Reshaping a minibinder for 6-pyruvoyl tetrahydropterin synthase

The target was 6-pyruvoyl tetrahydropterin synthase from Methanomassiliicoccales.

Target sequence: MTLFETGLSMTMRSRHYLPQGTSFEREEHFHDYTVEAIVRGSQVDESGYLIDITALRRALGSVLERYRGNVLNDLPEFSSRSPTMENLAVEIWRGVSQALGDARGRTLTIRIWEDESAWACFEDEMR

Starting binder sequence: GTKTLNAFVEPEKDKETGEEYASIEVRTPGGKPLYKEEVPIEFKNDKAVQLRLEVPDNATDEEIQAAAKKLADEALKEFEKLQNQ

Here is the predicted structure of the unmutated complex.
């Protein structure tokens, strides 16, 4: 089965604290996150594109600007949920999916690296 | 007990002049900044530094400020090392 994928990554420095973590994690600290956005699908258009990469770049960049340089805990989407890598991945996924608009039948993966080795991922079909 | 001081040193660039500087901040968790400084410095990468230090809960304001200044100096030294890599 042929499955095309198109993706890109961007970096984002952001601060958070995790009330349920260890002493270090409970205190405000930053990560230099690397955020990957990957779109998958079985079909490309007449010109051979799975998705407009310029649109994907704009969508991810716009979403990350909301978080860059902020303490994530202060943002309303994290008022009832700790800004873990997992929860951040979900929120970025929602923002990118919404910004891309009509992408029915394609899957979006958001993978977030908090350093060179540790990552979390959220993936779902876009509407 | 103890309470924690957190130092942050981040590369910044003035939007109007293009001047590069290190933005230095020391604070307690959830609290106001205890120390803030901007130091002109050319940087070669976007790396930043964060350090922490525990101080006794019974430390005086003077002792806390001295600790914050020392921590800021240490963080800036580390930042400068990262710029020379």
């Amino acid at each position: 089965m042929t499955l095309f994928e198109t993706g890109l990554s961007m970096t984002m420095r952001s601060r958070h604290y995790l009330p349920q973590g260890t002493s270090f994690e409970r205190e405000e600290h930053f990560h230099d996150y690397t955020v990957e956005a990957i779109v998958r699908g079985s079909q490309v258009d007449e010109s051979g594109y799975l998705i407009d990469i310029t649109a994907l770049r704009r969508a991810l960049g716009s979403v990350l600007e909301r978080y860059r340089g902020n303490v994530l805990n202060d943002l309303p989407e994290f008022s009832s949920r700790s800004p873990t890598m997992e929860n951040l991945a979900v929120e970025i996924w929602r923002g990118v999916s919404q910004a891309l608009g009509d992408a029915r039948g394609r899957t979006l993966t958001i993978r977030i690296w908090e350093d060179e080795s540790a990552w979390a991922c959220f993936e779902d079909e876009m509407r | 007990g103890t309470k924690t001081l957190n130092a942050f040193v981040e590369p910044e660039k003035d939007k109007e002049t293009g001047e590069e500087y290190a933005s230095i901040e020391v604070r307690t968790p959830g609290g106001k900044p205890l120390y803030k400084e901007e130091v002109p410095i050319e940087f070669k990468n976007d790396k930043a530094v964060q350090l922490r230090l525990e101080v006794p809960d019974n430390a005086t304001d003077e002792e806390i400020q001295a600790a914050a200044k020392k921590l800021a100096d240490e963080a800036l030294k580390e930042f400068e090392k990262l710029q020379n890599q």

Every structure here was modeled, and every verdict on binding is a prediction drawn from those models, not a measurement.

We began with p.Phe8Leu + p.Arg52Ala. On the binder's first strand, Phe8 lay against the target's Arg15, Glu28 and Phe30. On its fourth, Arg52 rested on target Phe24 and formed a salt bridge with Glu27. Predicted affinity decreased sharply, and the model could no longer place the binder reliably. Losing both an aromatic ring and a long charged side chain probably stripped away too much contact, though we could not divide the blame.

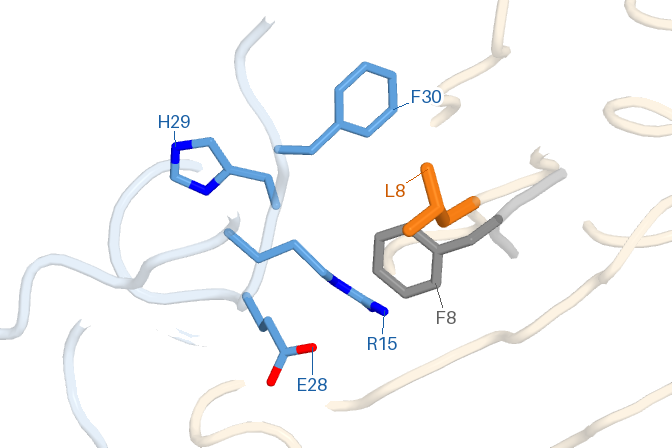
The p.Phe8Leu swap near target Arg15, Glu28, His29 and Phe30, with the old side chain gray, the new one orange and target residues blue. Here and below, any dashes link polar atoms that lie close in one sampled model; the discussion ignores those that don't recur across predictions.

Next came p.Arg27Leu + p.Ala72Gly. Binder Arg27, on the second strand, paired with target Glu28 but also sat near the positive Arg15. Ala72, in the helix, made no lasting target contact. This variant came out ahead in the prediction and became the current lead. Leu27 leaned on Glu28 and binder Phe8 reached target His29, while binder Thr4 lost touch with target Glu27 and Arg52 lost its salt bridge there. Relief of the repulsion with Arg15 is a plausible reason for the gain, but neither swap was tested alone.

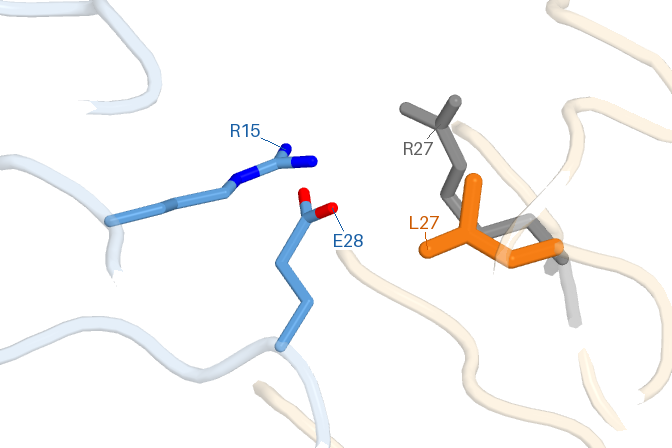
The p.Arg27Leu swap beside target Arg15 and Glu28.

We then looked at p.Gln50Ser. From the binder's fourth strand, Gln50 nestled against target His29 and Phe30 and hydrogen-bonded to the Phe30 backbone. Computed binding went down steeply, with no dependable bound arrangement. Serine can form hydrogen bonds too, but it was probably too short to reach that backbone or cover the neighboring rings.

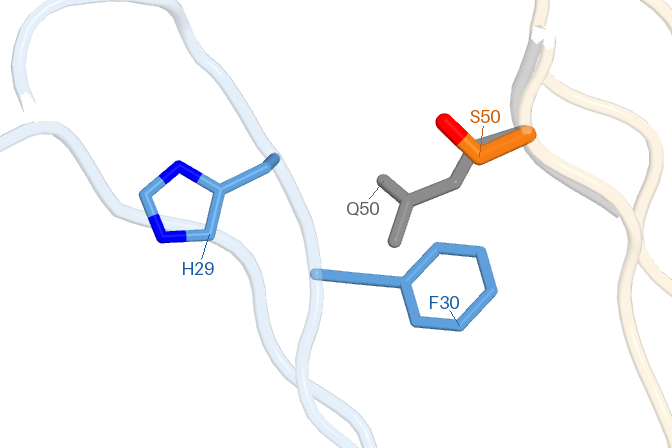
The p.Gln50Ser variant laid onto the earlier pose, with target His29 and Phe30.

The following step was p.Pro29Ser, in a binder loop. Pro29 had touched target Glu27 in the starting design but had no steady partner in the current lead. Predicted affinity increased, and we kept the serine. It only grazed Glu27, while binder Thr4 regained contact with that same residue. Removing proline's rigid ring may have let the loop settle more comfortably against the target.

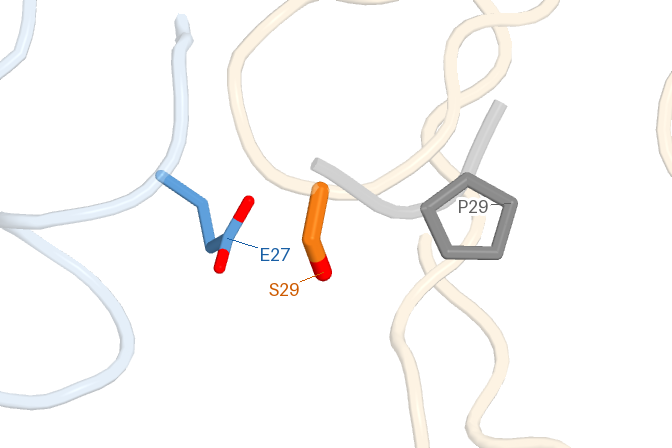
The p.Pro29Ser swap next to target Glu27.

With p.Ala48Arg we moved to another binder loop, where Ala48 tucked against target Arg13 and Phe30. The variant was a far poorer predicted binder, and its position on the target was uncertain. A long, positive side chain in place of a methyl group probably crowded the site and repelled Arg13.

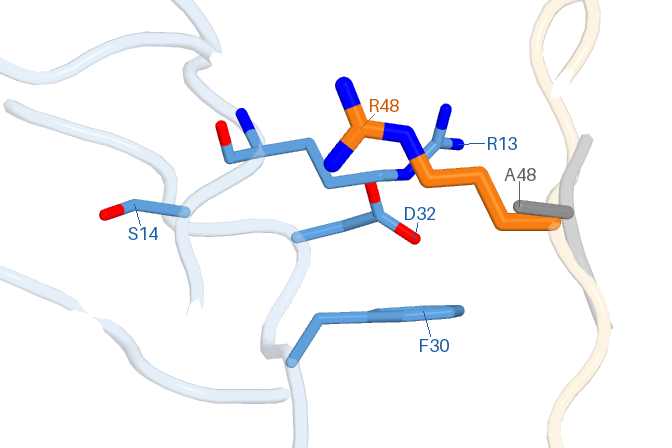
The p.Ala48Arg variant laid onto the earlier pose, among target Arg13, Ser14, Phe30 and Asp32.

Then p.Gln50Met returned us to the binder glutamine that touched target His29 and bonded to the backbone of Phe30. It ranked much lower in the prediction and yielded no trustworthy complex. Methionine has roughly glutamine's reach but lacks its amide. Taken with the serine result, this suggested that the position needed both length and a hydrogen-bonding tip.

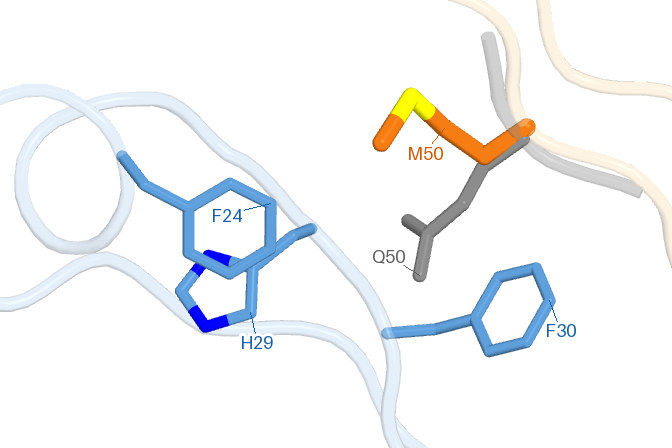
The p.Gln50Met variant laid onto the earlier pose, with target Phe24, His29 and Phe30.

The next step combined p.Ala48Gly + p.Arg52Lys. Binder Ala48 still sat against target Arg13 and Phe30, while Arg52 now lay along target Phe24 and Glu27 and hydrogen-bonded to the Phe24 backbone. The pair came out far behind in the prediction, without a settled placement. Glycine gives up the methyl group, and lysine keeps the charge but lacks arginine's flat, multiply bonding end. Either loss, or both, could have been responsible.

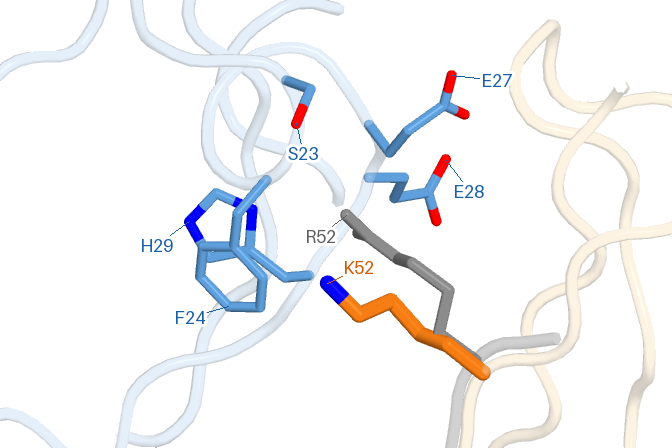
The p.Arg52Lys swap laid onto the earlier pose, with target Ser23, Phe24, Glu27, Glu28 and His29.

On the binder's second strand, p.Ile24Val changed a residue with no regular target contact. Predicted affinity stayed about level, and we retained isoleucine. Valine made no steady contact either. Both side chains are hydrophobic and suit strands, which may be why one carbon mattered so little.

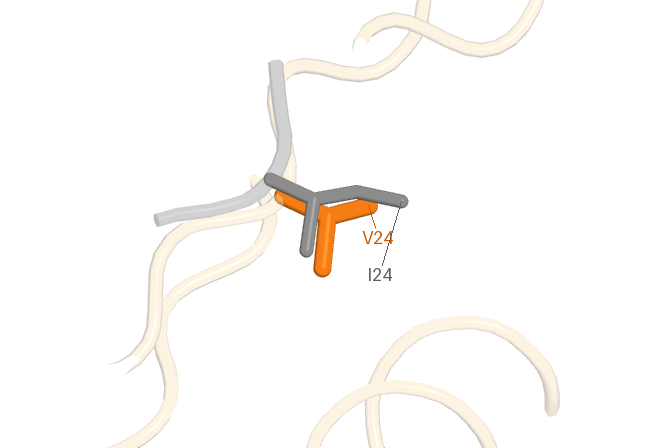
The p.Ile24Val swap, with no target residue close enough to be drawn.

We turned to p.Asp46Gln. Binder Asp46, in a loop, formed a hydrogen bond to target Arg13 through its own backbone. Computed binding went down a long way, and the model found no convincing fit. Glutamine has the same backbone atoms, so that bond alone did not explain the result. The side chain's charge or its shape may have mattered.

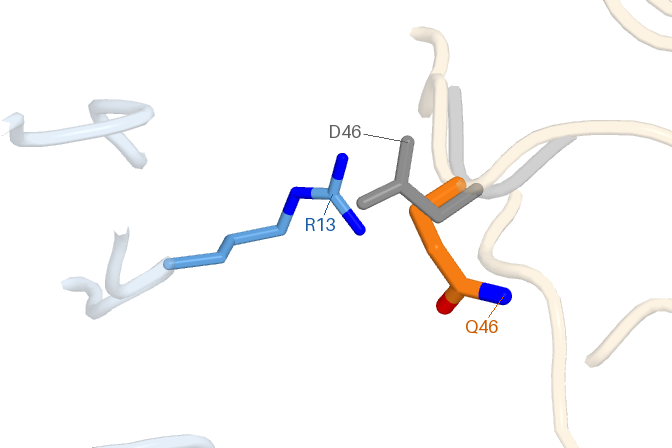
The p.Asp46Gln variant laid onto the earlier pose, beside target Arg13.

At the same position, with its backbone bond to target Arg13, came p.Asp46Glu. This one ranked about even in the prediction, so aspartate stayed. The backbone bond survived. Because glutamate is nearly the size of glutamine, the comparison pointed to negative charge, plausibly attracting Arg13, as more important than length.

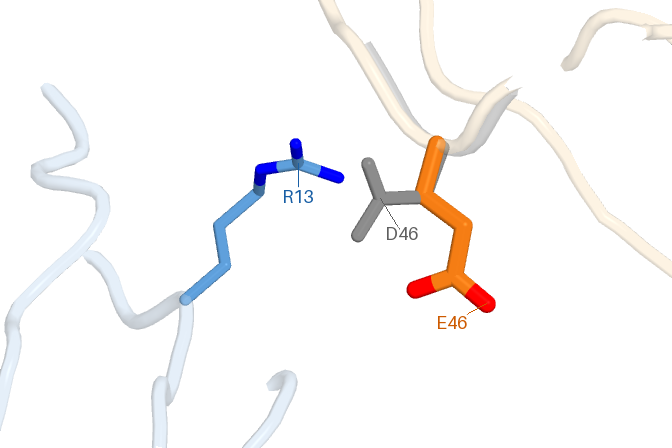
The p.Asp46Glu swap beside target Arg13.

Another step brought p.Phe8Gln + p.Gly30His. Binder Phe8 by now touched target Arg15, Glu28, His29 and Phe30, and binder Gly30, in a loop, just brushed target Glu27. Predicted affinity decreased greatly, leaving no reliable picture of the complex. A polar amide may have been a weak substitute for the broad ring, or histidine may have crowded a tight loop. The step could not distinguish these explanations.

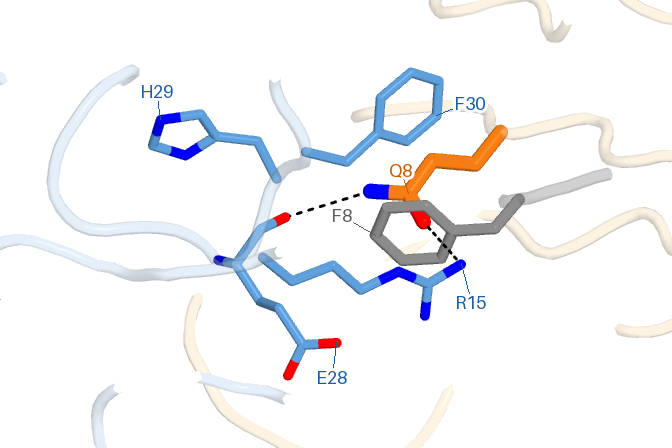
The p.Phe8Gln swap near target Arg15, Glu28, His29 and Phe30.

We followed with p.Glu10Gln + p.Arg52Gln. Glu10, on the binder's first strand, formed a salt bridge with target Arg15, and Arg52 held its contacts with target Phe24 and Glu27. The result was a much poorer predicted binder that the model could not dock with confidence. Each swap removed a charge facing an opposite one, which probably cost attraction. Every variant lacking Arg52 had fared badly, but each had also carried a second swap.

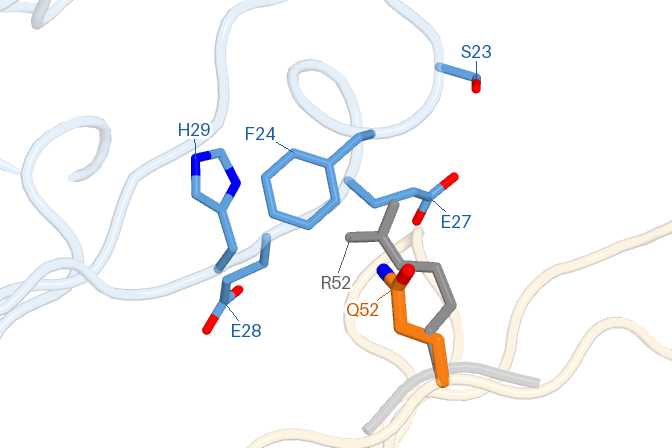
The p.Arg52Gln swap laid onto the earlier pose, with target Ser23, Phe24, Glu27, Glu28 and His29.

Then came p.Thr28Glu, at a binder loop residue that had no consistent contact with the target. Computed binding went up, and this became the current lead. The new glutamate had no steady partner either, so the contacts did not explain the gain. An effect on the loop's shape was one possibility.

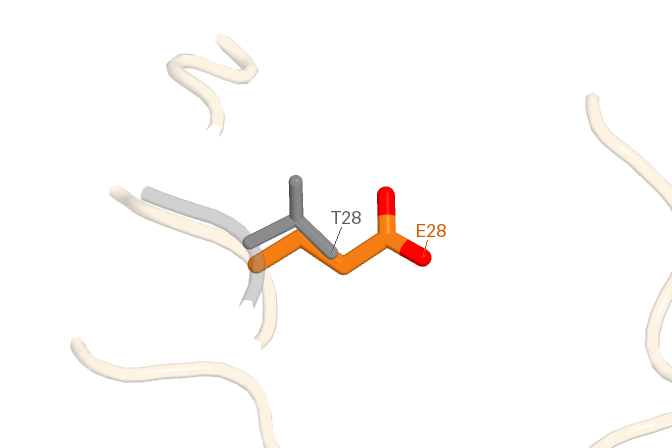
The p.Thr28Glu swap, with no target residue close enough to be drawn.

The pair p.Leu34Tyr + p.Glu80Lys altered the binder's third strand and its helix, where neither old residue kept contact with the target. The variant ranked higher in the prediction, and both swaps were carried forward. The new residues also made no steady contact, but binder Ser29 now pressed against target Tyr17 and Glu27 and gained a hydrogen bond to the backbone of target Glu28. This suggested an indirect adjustment of the loop, which we could not credit to either swap individually.

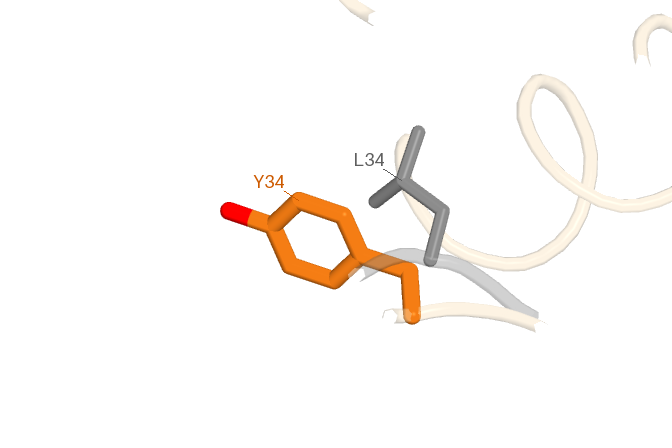
The p.Leu34Tyr swap, with no target residue close enough to be drawn.

That serine was the subject of p.Ser29Asn. It touched target Tyr17, Glu27 and Glu28, with hydrogen bonds to Glu27 and the Glu28 backbone. Asparagine came out behind in the prediction. It kept contact with Tyr17 and Glu27 and bonded to the backbones of target Arg26 and Glu28, but lost the bond to Glu27 and the close fit against Glu28. The smaller hydroxyl group apparently suited this space better.

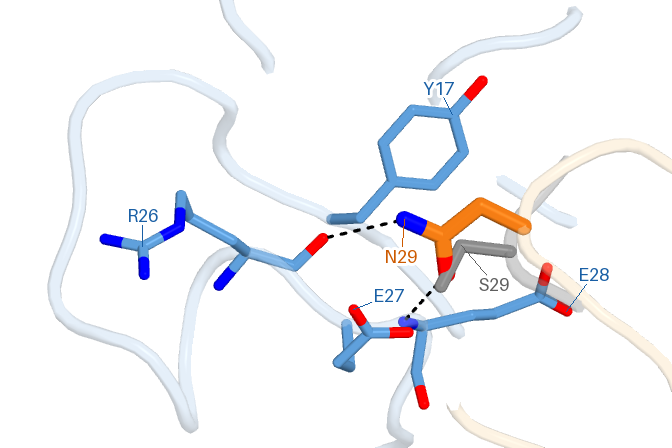
The p.Ser29Asn swap among target Tyr17, Arg26, Glu27 and Glu28.

With p.Ser29Asp, the same binder serine, bonded to target Glu27 and Glu28, was replaced by an acid. Predicted affinity decreased dramatically, and no clear binding arrangement emerged. Aspartate is about as large as asparagine, so the extra penalty likely came from placing a negative charge, with no side-chain hydrogen to donate, beside two glutamates.

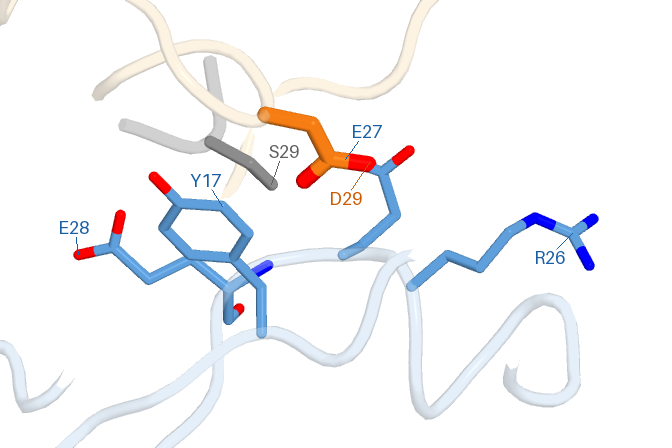
The p.Ser29Asp variant laid onto the earlier pose, among target Tyr17, Arg26, Glu27 and Glu28.

We also tried p.Glu25Asp, on the binder's second strand, where Glu25 formed a salt bridge with target Arg15. Computed binding went down, and glutamate was retained. The bridge persisted, and binder Arg52 even gained a hydrogen bond to the backbone of target Glu28, so the contacts offered no obvious cause. The shorter acid may have met Arg15 at a less favorable distance or angle.

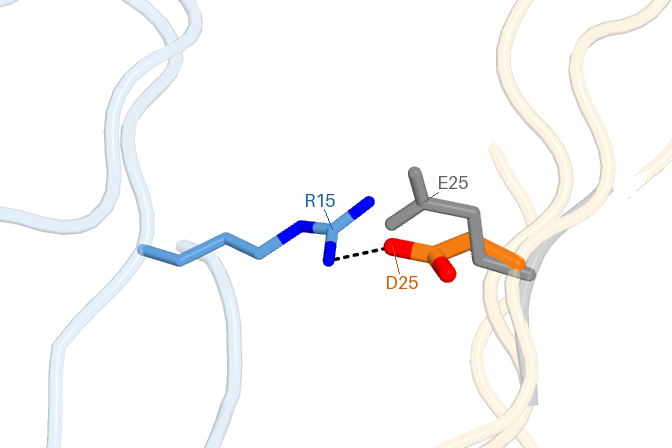
The p.Glu25Asp swap beside target Arg15.

The best design overall carried p.Arg27Leu + p.Thr28Glu + p.Pro29Ser + p.Leu34Tyr + p.Ala72Gly + p.Glu80Lys. It was a far better predicted binder than the starting design, with a confidently modeled interface.

Final binder sequence: GTKTLNAFVEPEKDKETGEEYASIEVLESGGKPYYKEEVPIEFKNDKAVQLRLEVPDNATDEEIQAAAKKLGDEALKEFKKLQNQ

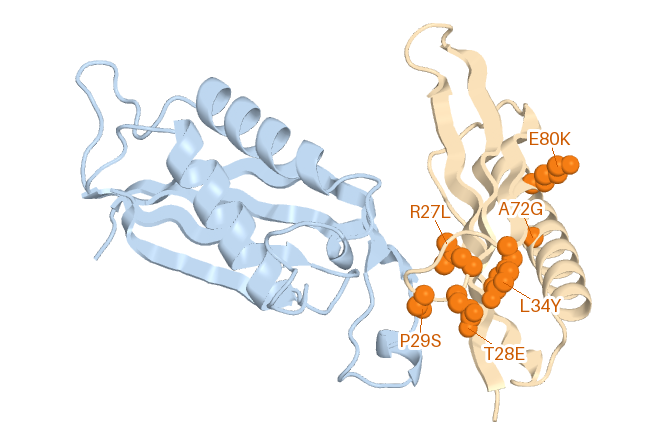
The whole final complex, with the target pale blue, the binder pale orange and side chains that differ from the start shown as orange spheres.

So what did this target want? Around its Arg13 and Arg15, the predictions favored acidic binder residues: Glu10 and a full-length Glu25 facing Arg15, and either aspartate or glutamate at position 46 near Arg13. They favored keeping positive charge away from that patch, with a small alanine at binder position 48 and, on the evidence of a paired swap, leucine over arginine at 27.

At the target's His29 and Phe30, the predictions favored binder Gln50, long enough to reach and able to bond to the backbone, over serine or methionine. The binder's aromatic Phe8 covered the same region, and its Arg52 spanned target Phe24 and Glu27. Both looked worth keeping, although, like Glu10, they were only ever changed alongside another residue.

Along the target's loop residues Tyr17, Glu27 and Glu28, the predictions favored small, neutral hydrogen-bonding partners. Binder Thr4 and Asn6 met Glu27, the backbone of Gly30 bonded to Glu28, and Ser29 touched all three. At position 29, the predictions favored serine over rigid proline and bulkier asparagine, and argued most strongly against an acid facing the target's two glutamates.